# Mutating a nanobody against an Elizabethkingia DUF3347 protein

The surface covered by this nanobody (VHH) spanned a helical face, a loop and neighbouring strands of a DUF3347 domain-containing protein from Elizabethkingia. All structures and binding effects described here were predicted by computation, and none is an experimental result.

Target sequence: MLQSTVDNVQTKKQTQTPFSVKEIISSYLSIKNALTKDDGEASAEAAKRLFETLENTNKDTLDQEKKSIFIDIYESMRENADHISTNAGNVEHQREHFALLSRDINDLTDSFGTADLKLYLDFCPMYNKQKGAVWISEKKEIINPYYGPKMSDCGSVKKEL

Starting nanobody: QVQLVESGGGSVQAGGSLRLSCAASGYIFRIYLMGWFRQAPGKEREGVAALIVGVGEAYYADSVKGRFTVSLDNAKNTVYLQMNSLKPEDTALYYCAAVQSVFANWDNPDDYEYWGQGTQVTVSA

This is the structural model for those sequences.
């Protein structure tokens, strides 16, 4: 009798990791830091890591409501990371998607927290024909990823996350 | 589906004040801009004020700068328009509007996805 799949073909311990946003945020910060230096190659490599992190994130451990929220943000993050990762030669195009990705990360921290990272929400009012854009930083000092060295001090801290 | 419900309109004499409210409900996740438009009879709908949700950066039409203040109560998902030193020229139907796109111009009504029904503001001389 029985049993079972007691030993189950898929072990209960294989590769199941708890849901966490820490690696997503850390990969995003690597993209940010590359863009502060106009470094499209480093930006693309960091975005590739973000894309891979998203593909490996186990969203099935979230309850239904949280899973639905995450899936909306996830699809946007994945699309923007893909565009950044495939455009190493075009920092301007990377920055367009980085603006969208920065909104995605802000929404992610709103719903899932900051994984105990100390983060700041920054805003530069001049980017994108003065419509402005946000980014998230691990440093209180303003080092602008949209203009890089050309105008590294554009912006201000709007809140601590 | 997002629903926007305005309140706080009414009649006031010139120099008076009113505060409009716009309560947002439904699927309000990822709304980027919330703002106020107005339309006087025979005129085009024009942007009055808006803010970026979460950031708090606000935009104002030149005609209302210094007199009107837009603000957001995140806990209530409600945006406010405090209107001080009202003039007869401020008489209009005031609309609340919202949009998800980060590419939206704050004062272009064609860029906004969701609209309230409007609340009337009448300023008598």
């Amino acid at each position: 009798m029985l049993q079972s799949t007691v030993d189950n073909v898929q072990t209960k311990k294989q590769t199941q990791t708890p849901f966490s946003v820490k690696e997503i945020i850390s990969s995003y910060l690597s993209i940010k830091n590359a863009l502060t230096k106009d470094d499209g190659e480093a930006s693309a490599e960091a975005a590739k890591r973000l894309f891979e992190t998203l593909e490996n994130t186990n969203k099935d451990t979230l309850d239904q409501e949280k899973k639905s929220i995450f899936i909306d943000i996830y699809e946007s993050m994945r699309e923007n990371a893909d565009h950044i990762s495939t455009n190493a030669g075009n920092v301007e195009h990377q920055r367009e998607h980085f603006a969208l990705l920065s909104r995605d990360i802000n929404d992610l921290t709103d719903s899932f927290g900051t994984a105990d990272l100390k983060l700041y929400l920054d805003f530069c009012p001049m980017y994108n024909k003065q419509k402005g854009a946000v980014w998230i930083s691990e440093k209180k000092e303003i080092i602008n990823p949209y203009y890089g060295p050309k105008m590294s001090d554009c912006g201000s801290v709007k809140k601590e996350l | 589906q997002v629903q926007l419900v305005e309140s706080g309109g009414g009649s006031v004499q010139a120099g008076g004040s009113l505060r409009l409210s716009c309560a947002a409900s439904g699927y309000i996740f990822r709304i980027y801009l919330m703002g106020w438009f107005r339309q006087a009879p025979g005129k085009e709908r024009e942007g009055v004020a808006a803010l970026i949700v979460g950031v708090g950066e606000a935009y104002y039409a030149d005609s209302v700068k210094g007199r009107f203040t837009v603000s957001l109560d995140n806990a209530k998902n409600t945006v406010y328009l405090q209107m001080n030193s009202l003039k007869p020229e401020d008489t209009a139907l005031y609309y609340c509007a919202a949009v998800q796109s980060v590419f939206a111009n704050w004062d272009n009504p064609d860029d906004y996805e969701y609209w309230g029904q409007g609340t009337q503001v009448t300023v008598s001389a």

Residues are numbered sequentially along each chain, without an antibody numbering scheme. At the start, the binder's CDR1 lay on the target helices, near Ile69, Asp72, Ile73, Arg103, Asp104 and Asp107. CDR2 covered the target's strand residues Phe123 and Lys158, and CDR3 reached from the target's Leu100 and Arg103 to Lys131 in the loop. Each mutant was built on the best design so far, called the template, and compared with it.

## 1. F29H/N105D

The binder's Phe29, in CDR1, rested on target Ile69, Ile73 and Asp107, while its Asn105, in CDR3, only grazed target Lys131. With histidine and aspartate in their places, predicted binding was greatly improved, and this mutant became the template.

Asp105 formed a salt bridge with Lys131, and His29 retained only the Ile69 contact. The binder's Arg30 shifted its packing from target Arg103 to Ile73, and its Tyr32 settled against Arg103. The binder's Phe103 lost a backbone hydrogen bond to Lys131. The new charge pair was a plausible source of the gain, but neither mutation was tested alone.

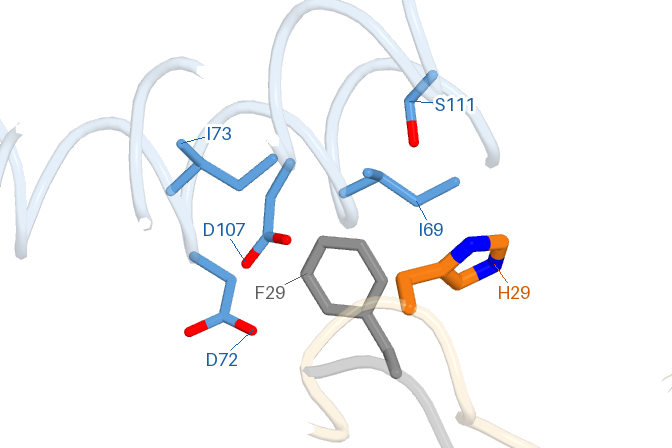
F29H, with the old side chain in gray, the new one in orange, and target Ile69, Asp72, Ile73, Asp107 and Ser111 in blue. Here and below, any dashes link polar atoms that lie close in one sampled model; the description keeps to bonds found in a majority of the models.

## 2. F103W

Phe103 in the binder's CDR3 lay against target Leu100. Tryptophan here was predicted to boost binding and was carried forward.

Trp103 kept the Leu100 contact and also reached Asn128 in the target's loop. The larger ring system probably helped by covering more surface between helix and loop.

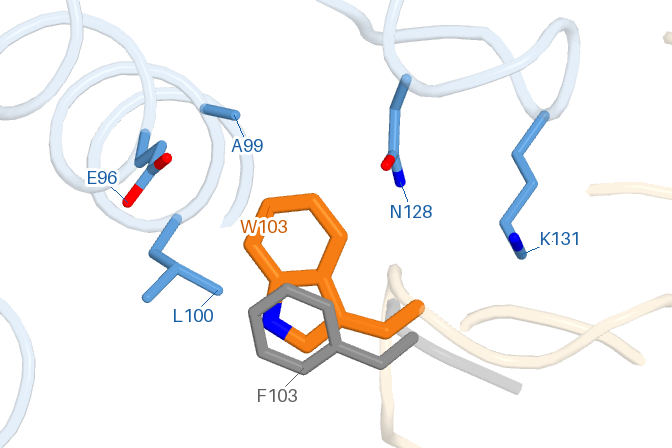
F103W beside target Glu96, Ala99, Leu100, Asn128 and Lys131.

## 3. V102I

In the template, the neighbouring CDR3 residue Val102 packed against target Arg103. The isoleucine mutant was expected to be a stronger binder, so it took over as template.

Ile102 touched the target's Ala99 and Leu100 as well as Arg103. Its extra carbon apparently filled out a nonpolar patch on the helix while preserving valine's branched shape.

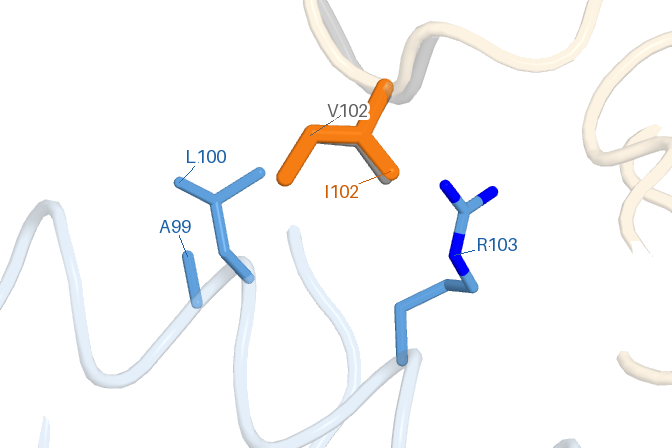
V102I with target Ala99, Leu100 and Arg103.

## 4. Y32H

The binder's Tyr32, in CDR1, leaned on target Arg103. Replacing it with histidine was predicted to be harmful, and tyrosine stayed.

His32 hardly reached Arg103. The binder's Arg30 also came off target Ile73, although its Trp103 gained a contact with target Glu96. An aromatic ring can lie favorably against arginine, and the shorter histidine probably did this less well.

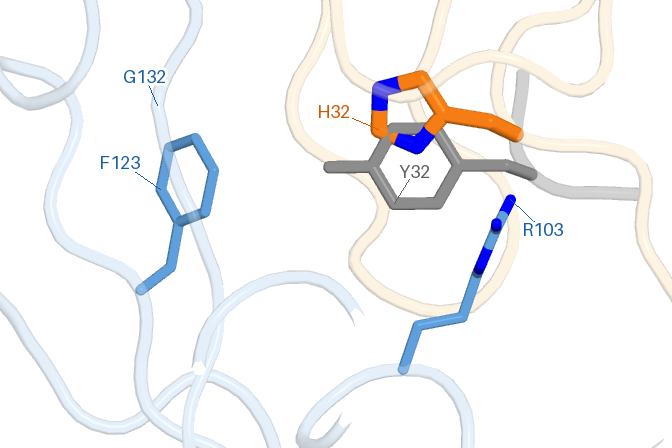
Y32H near target Arg103, Phe123 and Gly132.

## 5. Y32F

The same Tyr32, packed on target Arg103, was changed to phenylalanine, which removed only the hydroxyl. This mutant scored far below the template in the predictions and was dropped.

Phe32 made only marginal contact with Arg103, and the binder's His29 and Arg30 lost their packing on target Ile69 and Ile73, respectively. Both replacements suggested that tyrosine's full length helped seat CDR1. No hydrogen bond from the hydroxyl had been identified, however, so its exact role was unclear.

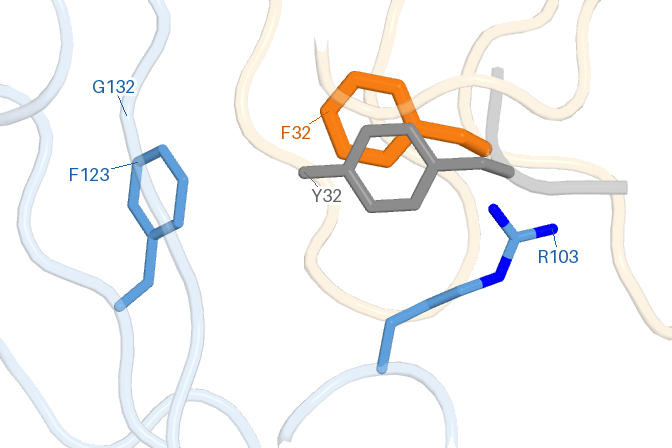
Y32F near target Arg103, Phe123 and Gly132.

## 6. R30T

Arg30 in the binder's CDR1 made salt bridges with target Asp104 and Asp107 and packed on Ile73 and Asp107. It also had a backbone hydrogen bond to target Arg103, whose like charge lay close by. Threonine was predicted to diminish binding sharply, and the template was kept.

The mutant could not be placed reliably on the target, so its contacts were unknown. A short, neutral side chain would presumably have left both aspartates without their partner.

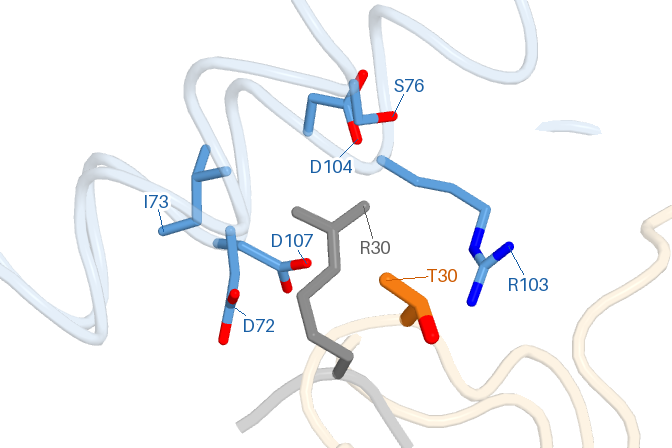
R30T at the site formed by target Asp72, Ile73, Ser76, Arg103, Asp104 and Asp107.

## 7. V55Y

The binder's Val55, in CDR2, sat against target Phe123 and Lys158. With tyrosine there, the nanobody was expected to be a much weaker binder, and valine was retained.

No trustworthy binding arrangement emerged. One possible explanation was that a space suited to compact valine could not accommodate a long aromatic side chain.

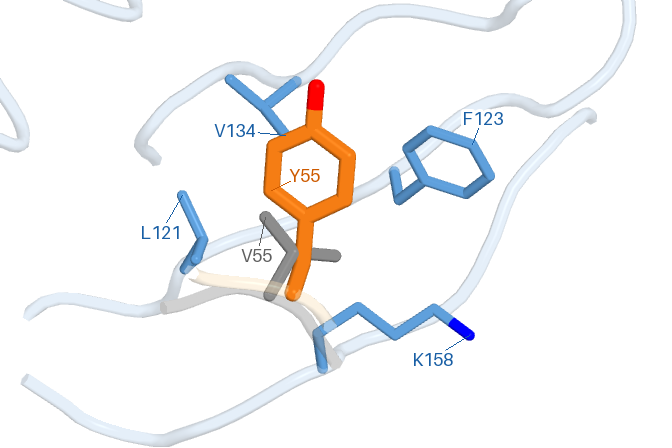
V55Y with target Leu121, Phe123, Val134 and Lys158.

## 8. R30G

This mutation removed the side chain of the binder's Arg30, which bridged target Asp104 and Asp107 and lay on Ile73. Predicted binding was greatly reduced, leaving the template in place.

As with threonine, the position of the nanobody was uncertain. Glycine offered neither charge nor side-chain packing, and its flexibility may also have loosened CDR1.

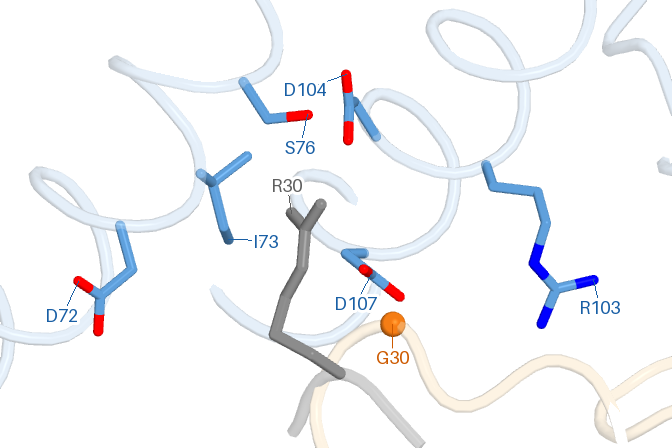
R30G facing target Asp72, Ile73, Ser76, Arg103, Asp104 and Asp107.

## 9. G54S

Gly54 in the binder's CDR2 only brushed target Leu121 and Lys159. Serine was predicted to be helpful and joined the template.

Ser54 lightly touched the same residues, plus target Asn106 and Val134. In this template the binder's Val55 also packed on Leu121 and Val134. Serine may have steadied the loop against the strands, but its own faint contacts did not clearly explain the gain.

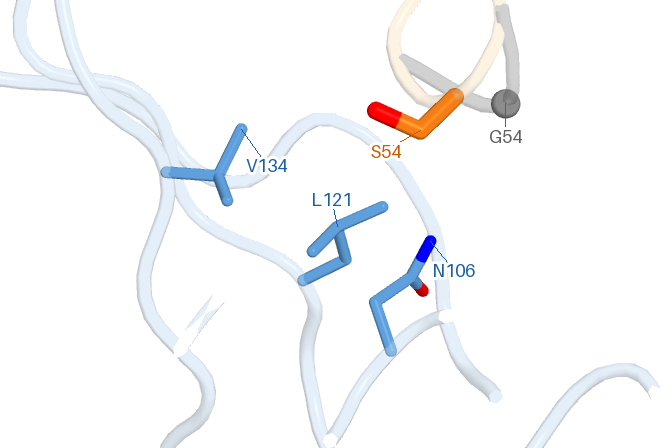
G54S near target Asn106, Leu121 and Val134.

## 10. I52Q

The binder's Ile52, also in CDR2, packed on the ring of target Phe123. A glutamine here was predicted to be very harmful and was not adopted.

Gln52 merely skimmed the target's Phe123, Lys131 and Val134. The binder's Val55 left Val134, its Tyr59 lost a hydrogen bond to the Lys131 backbone, and its Arg30 moved from target Ile73 onto Arg103. A flexible polar side chain was probably a poor substitute for snug hydrophobic packing, with effects that spread across the interface.

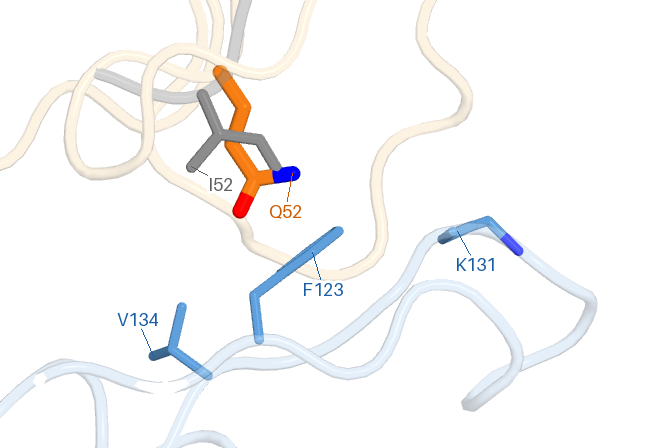
I52Q beside target Phe123, Lys131 and Val134.

## 11. A104G

Ala104 in the binder's CDR3 had only a glancing contact with target Lys131. Predicted binding was essentially unchanged with glycine, and the template kept alanine.

Gly104 was similarly peripheral to Lys131, suggesting that the methyl group had contributed little.

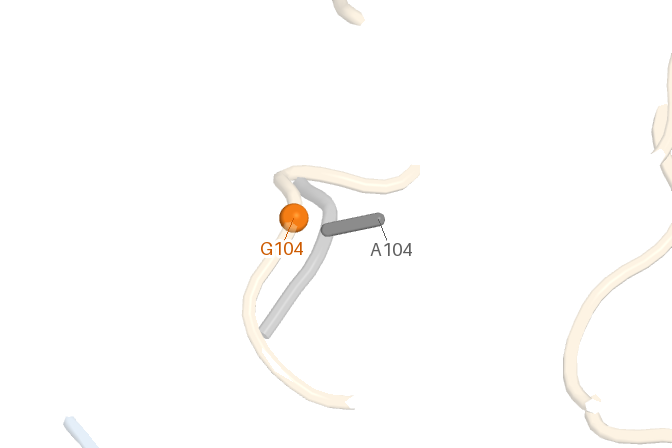
A104G, with no target residue close enough to be drawn.

## 12. I52W/S54A

Two of the binder's CDR2 residues changed together: Ile52, which rested on target Phe123, and Ser54, which lightly touched target Asn106, Leu121, Val134 and Lys159. The double mutant was predicted to be a far weaker binder and was set aside.

Trp52 spread over the target's Phe123, Gly132, Ala133 and Val134, while Ala54 no longer reached Val134. The binder's Trp103 gained a backbone hydrogen bond to target Lys131. However, its Arg30 lost packing on target Ile73 and Asp107, and its Val55 left target Leu121. The bulky tryptophan may have pushed the nanobody out of position, though its effect could not be separated from that of S54A.

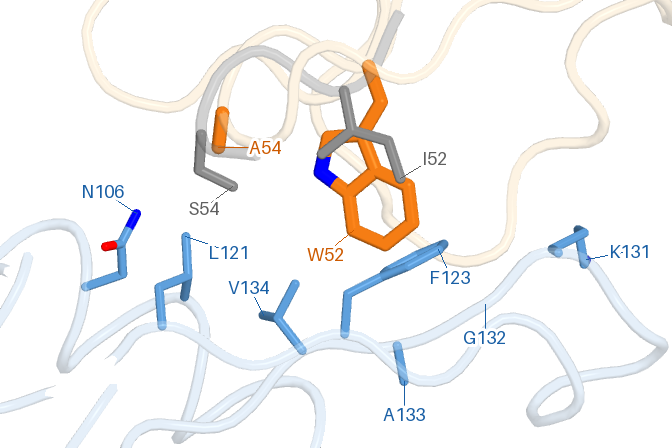
I52W/S54A among target Asn106, Leu121, Phe123, Lys131, Gly132, Ala133 and Val134.

## 13. R30D

Aspartate reversed the charge of the binder's Arg30, the salt-bridge partner of target Asp104 and Asp107. The computed outcome fell far below the template's, and arginine remained.

Asp30 had none of arginine's favorable contacts and put a negative charge near Asp107. Repulsion probably contributed, but neutral threonine and glycine had also fared badly in the predictions. The common factor seemed to be loss of the long, positive side chain.

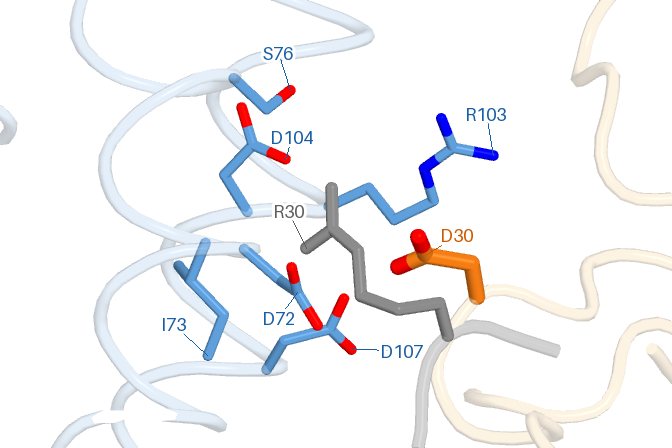
R30D at target Asp72, Ile73, Ser76, Arg103, Asp104 and Asp107.

## 14. D105E

The binder's Asp105, in CDR3, was paired with target Lys131. Lengthening it to glutamate was predicted to be harmless but offered no clear gain, so the template did not change.

Glu105 preserved the salt bridge. The flexible lysine could presumably meet a carboxylate on either length of side chain.

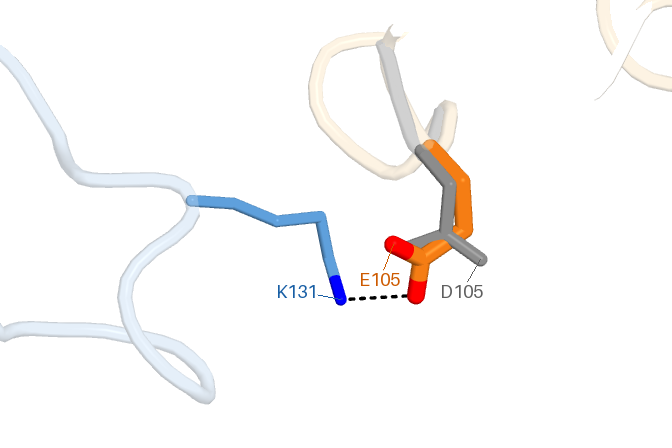
D105E with target Lys131.

## 15. Y27F/V55K

The binder's Tyr27, in CDR1, packed on and hydrogen-bonded to target Asp72. Its Val55, in CDR2, nestled among target Leu121, Phe123, Val134 and Lys158. Together, phenylalanine and lysine were predicted to diminish binding severely, and neither was kept.

The complex could not be modelled with confidence. Phe27 lacked tyrosine's hydrogen-bonding hydroxyl, while Lys55 would have brought a long, charged side chain into a largely nonpolar site beside Lys158. Either or both could have been responsible.

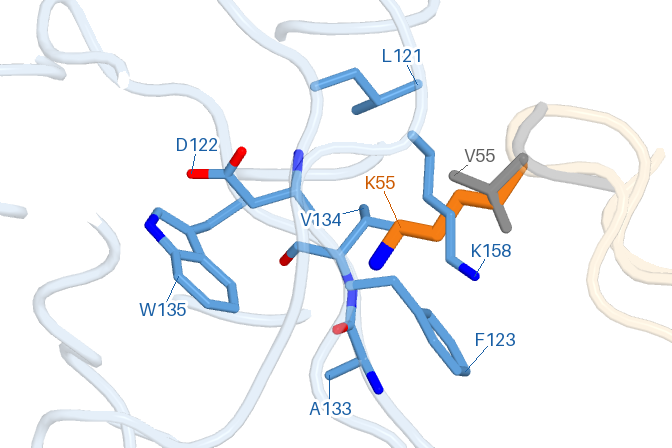
V55K, laid onto the template's pose, with target Leu121, Asp122, Phe123, Ala133, Val134, Trp135 and Lys158.

## 16. I102F

Ile102 in the binder's CDR3 covered target Ala99, Leu100 and Arg103. Phenylalanine reduced predicted binding, so isoleucine stayed.

Phe102 held on to Ala99 and Leu100 but traded Arg103 for the target's Asn128 and Ala133. The binder's Trp103 gained a backbone hydrogen bond to target Lys131. These additions apparently did not make up for the poorer fit along the helix.

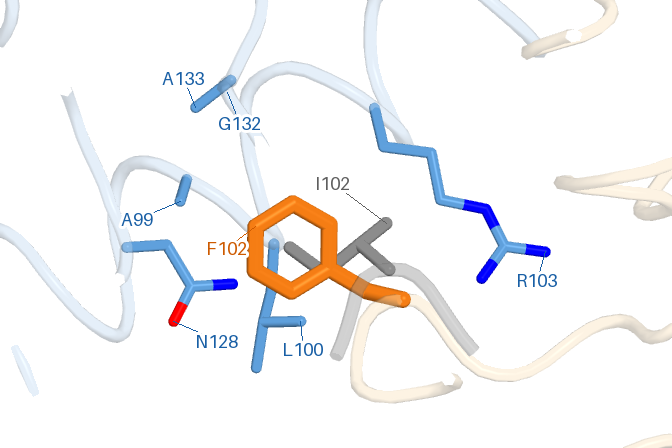
I102F with target Ala99, Leu100, Arg103, Asn128, Gly132 and Ala133.

## 17. I102Q

The binder's Ile102, on target Ala99, Leu100 and Arg103, was replaced with glutamine. This mutant was expected to be a weaker binder than the template and was discarded.

Gln102 hydrogen-bonded to the Ala99 backbone and packed on Leu100, but lost Arg103. The binder's Val55 also slipped off target Val134. Of the residues tried at position 102, only isoleucine spanned Ala99, Leu100 and Arg103 together, which may explain its predicted advantage.

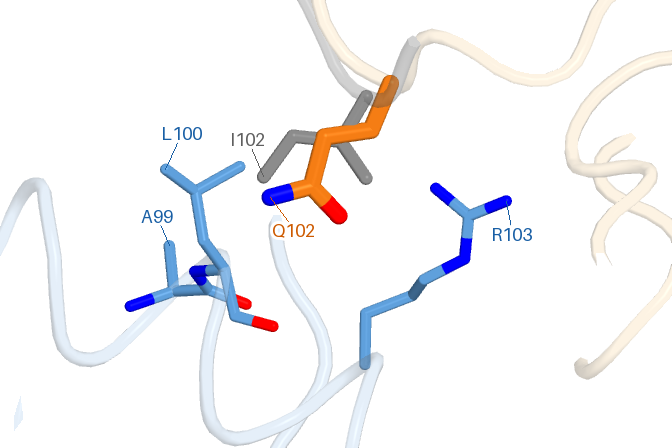
I102Q with target Ala99, Leu100 and Arg103.

## The best design and what the target favored

The best design was mutant 9, carrying F29H/G54S/V102I/F103W/N105D. Its interface was modelled with confidence, and its predicted binding was far better than that of the starting nanobody.

Final nanobody: QVQLVESGGGSVQAGGSLRLSCAASGYIHRIYLMGWFRQAPGKEREGVAALIVSVGEAYYADSVKGRFTVSLDNAKNTVYLQMNSLKPEDTALYYCAAVQSIWADWDNPDDYEYWGQGTQVTVSA

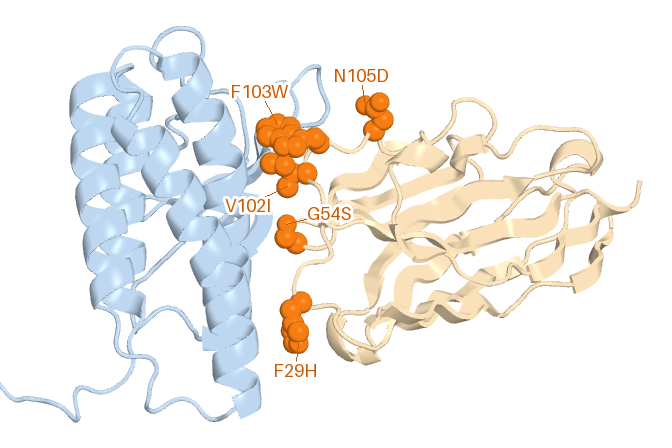
The final complex, with the target in pale blue, the binder in pale orange and the side chains that differ from the start as orange spheres.

In the binder's CDR1, the predictions favored a long, positive arginine at position 30 for target Asp104 and Asp107, and tyrosine at 32 against target Arg103. The binder's Tyr27 bonded to target Asp72 and its His29 touched target Ile69, but neither position was tested alone.

In CDR2, they favored compact aliphatic side chains, Ile52 and Val55, on the patch around target Phe123, and serine over glycine at 54. The binder's Glu57 paired with target Lys158 and its Tyr59 bonded to the Lys131 backbone, though neither was varied.

In CDR3, they favored isoleucine at 102 along the target helix and tryptophan at 103 across target Leu100 and Asn128. Either acidic residue at 105 could pair with target Lys131, and position 104 tolerated glycine.

The changes to avoid, according to the predictions, were removing or reversing the binder's charge at 30, trimming Tyr32, and putting polar or bulky aromatic residues at 52, 55 or 102, although Trp52 and Lys55 were seen only in double mutants. Added contacts did not improve predicted binding when they displaced packing that already fitted the target.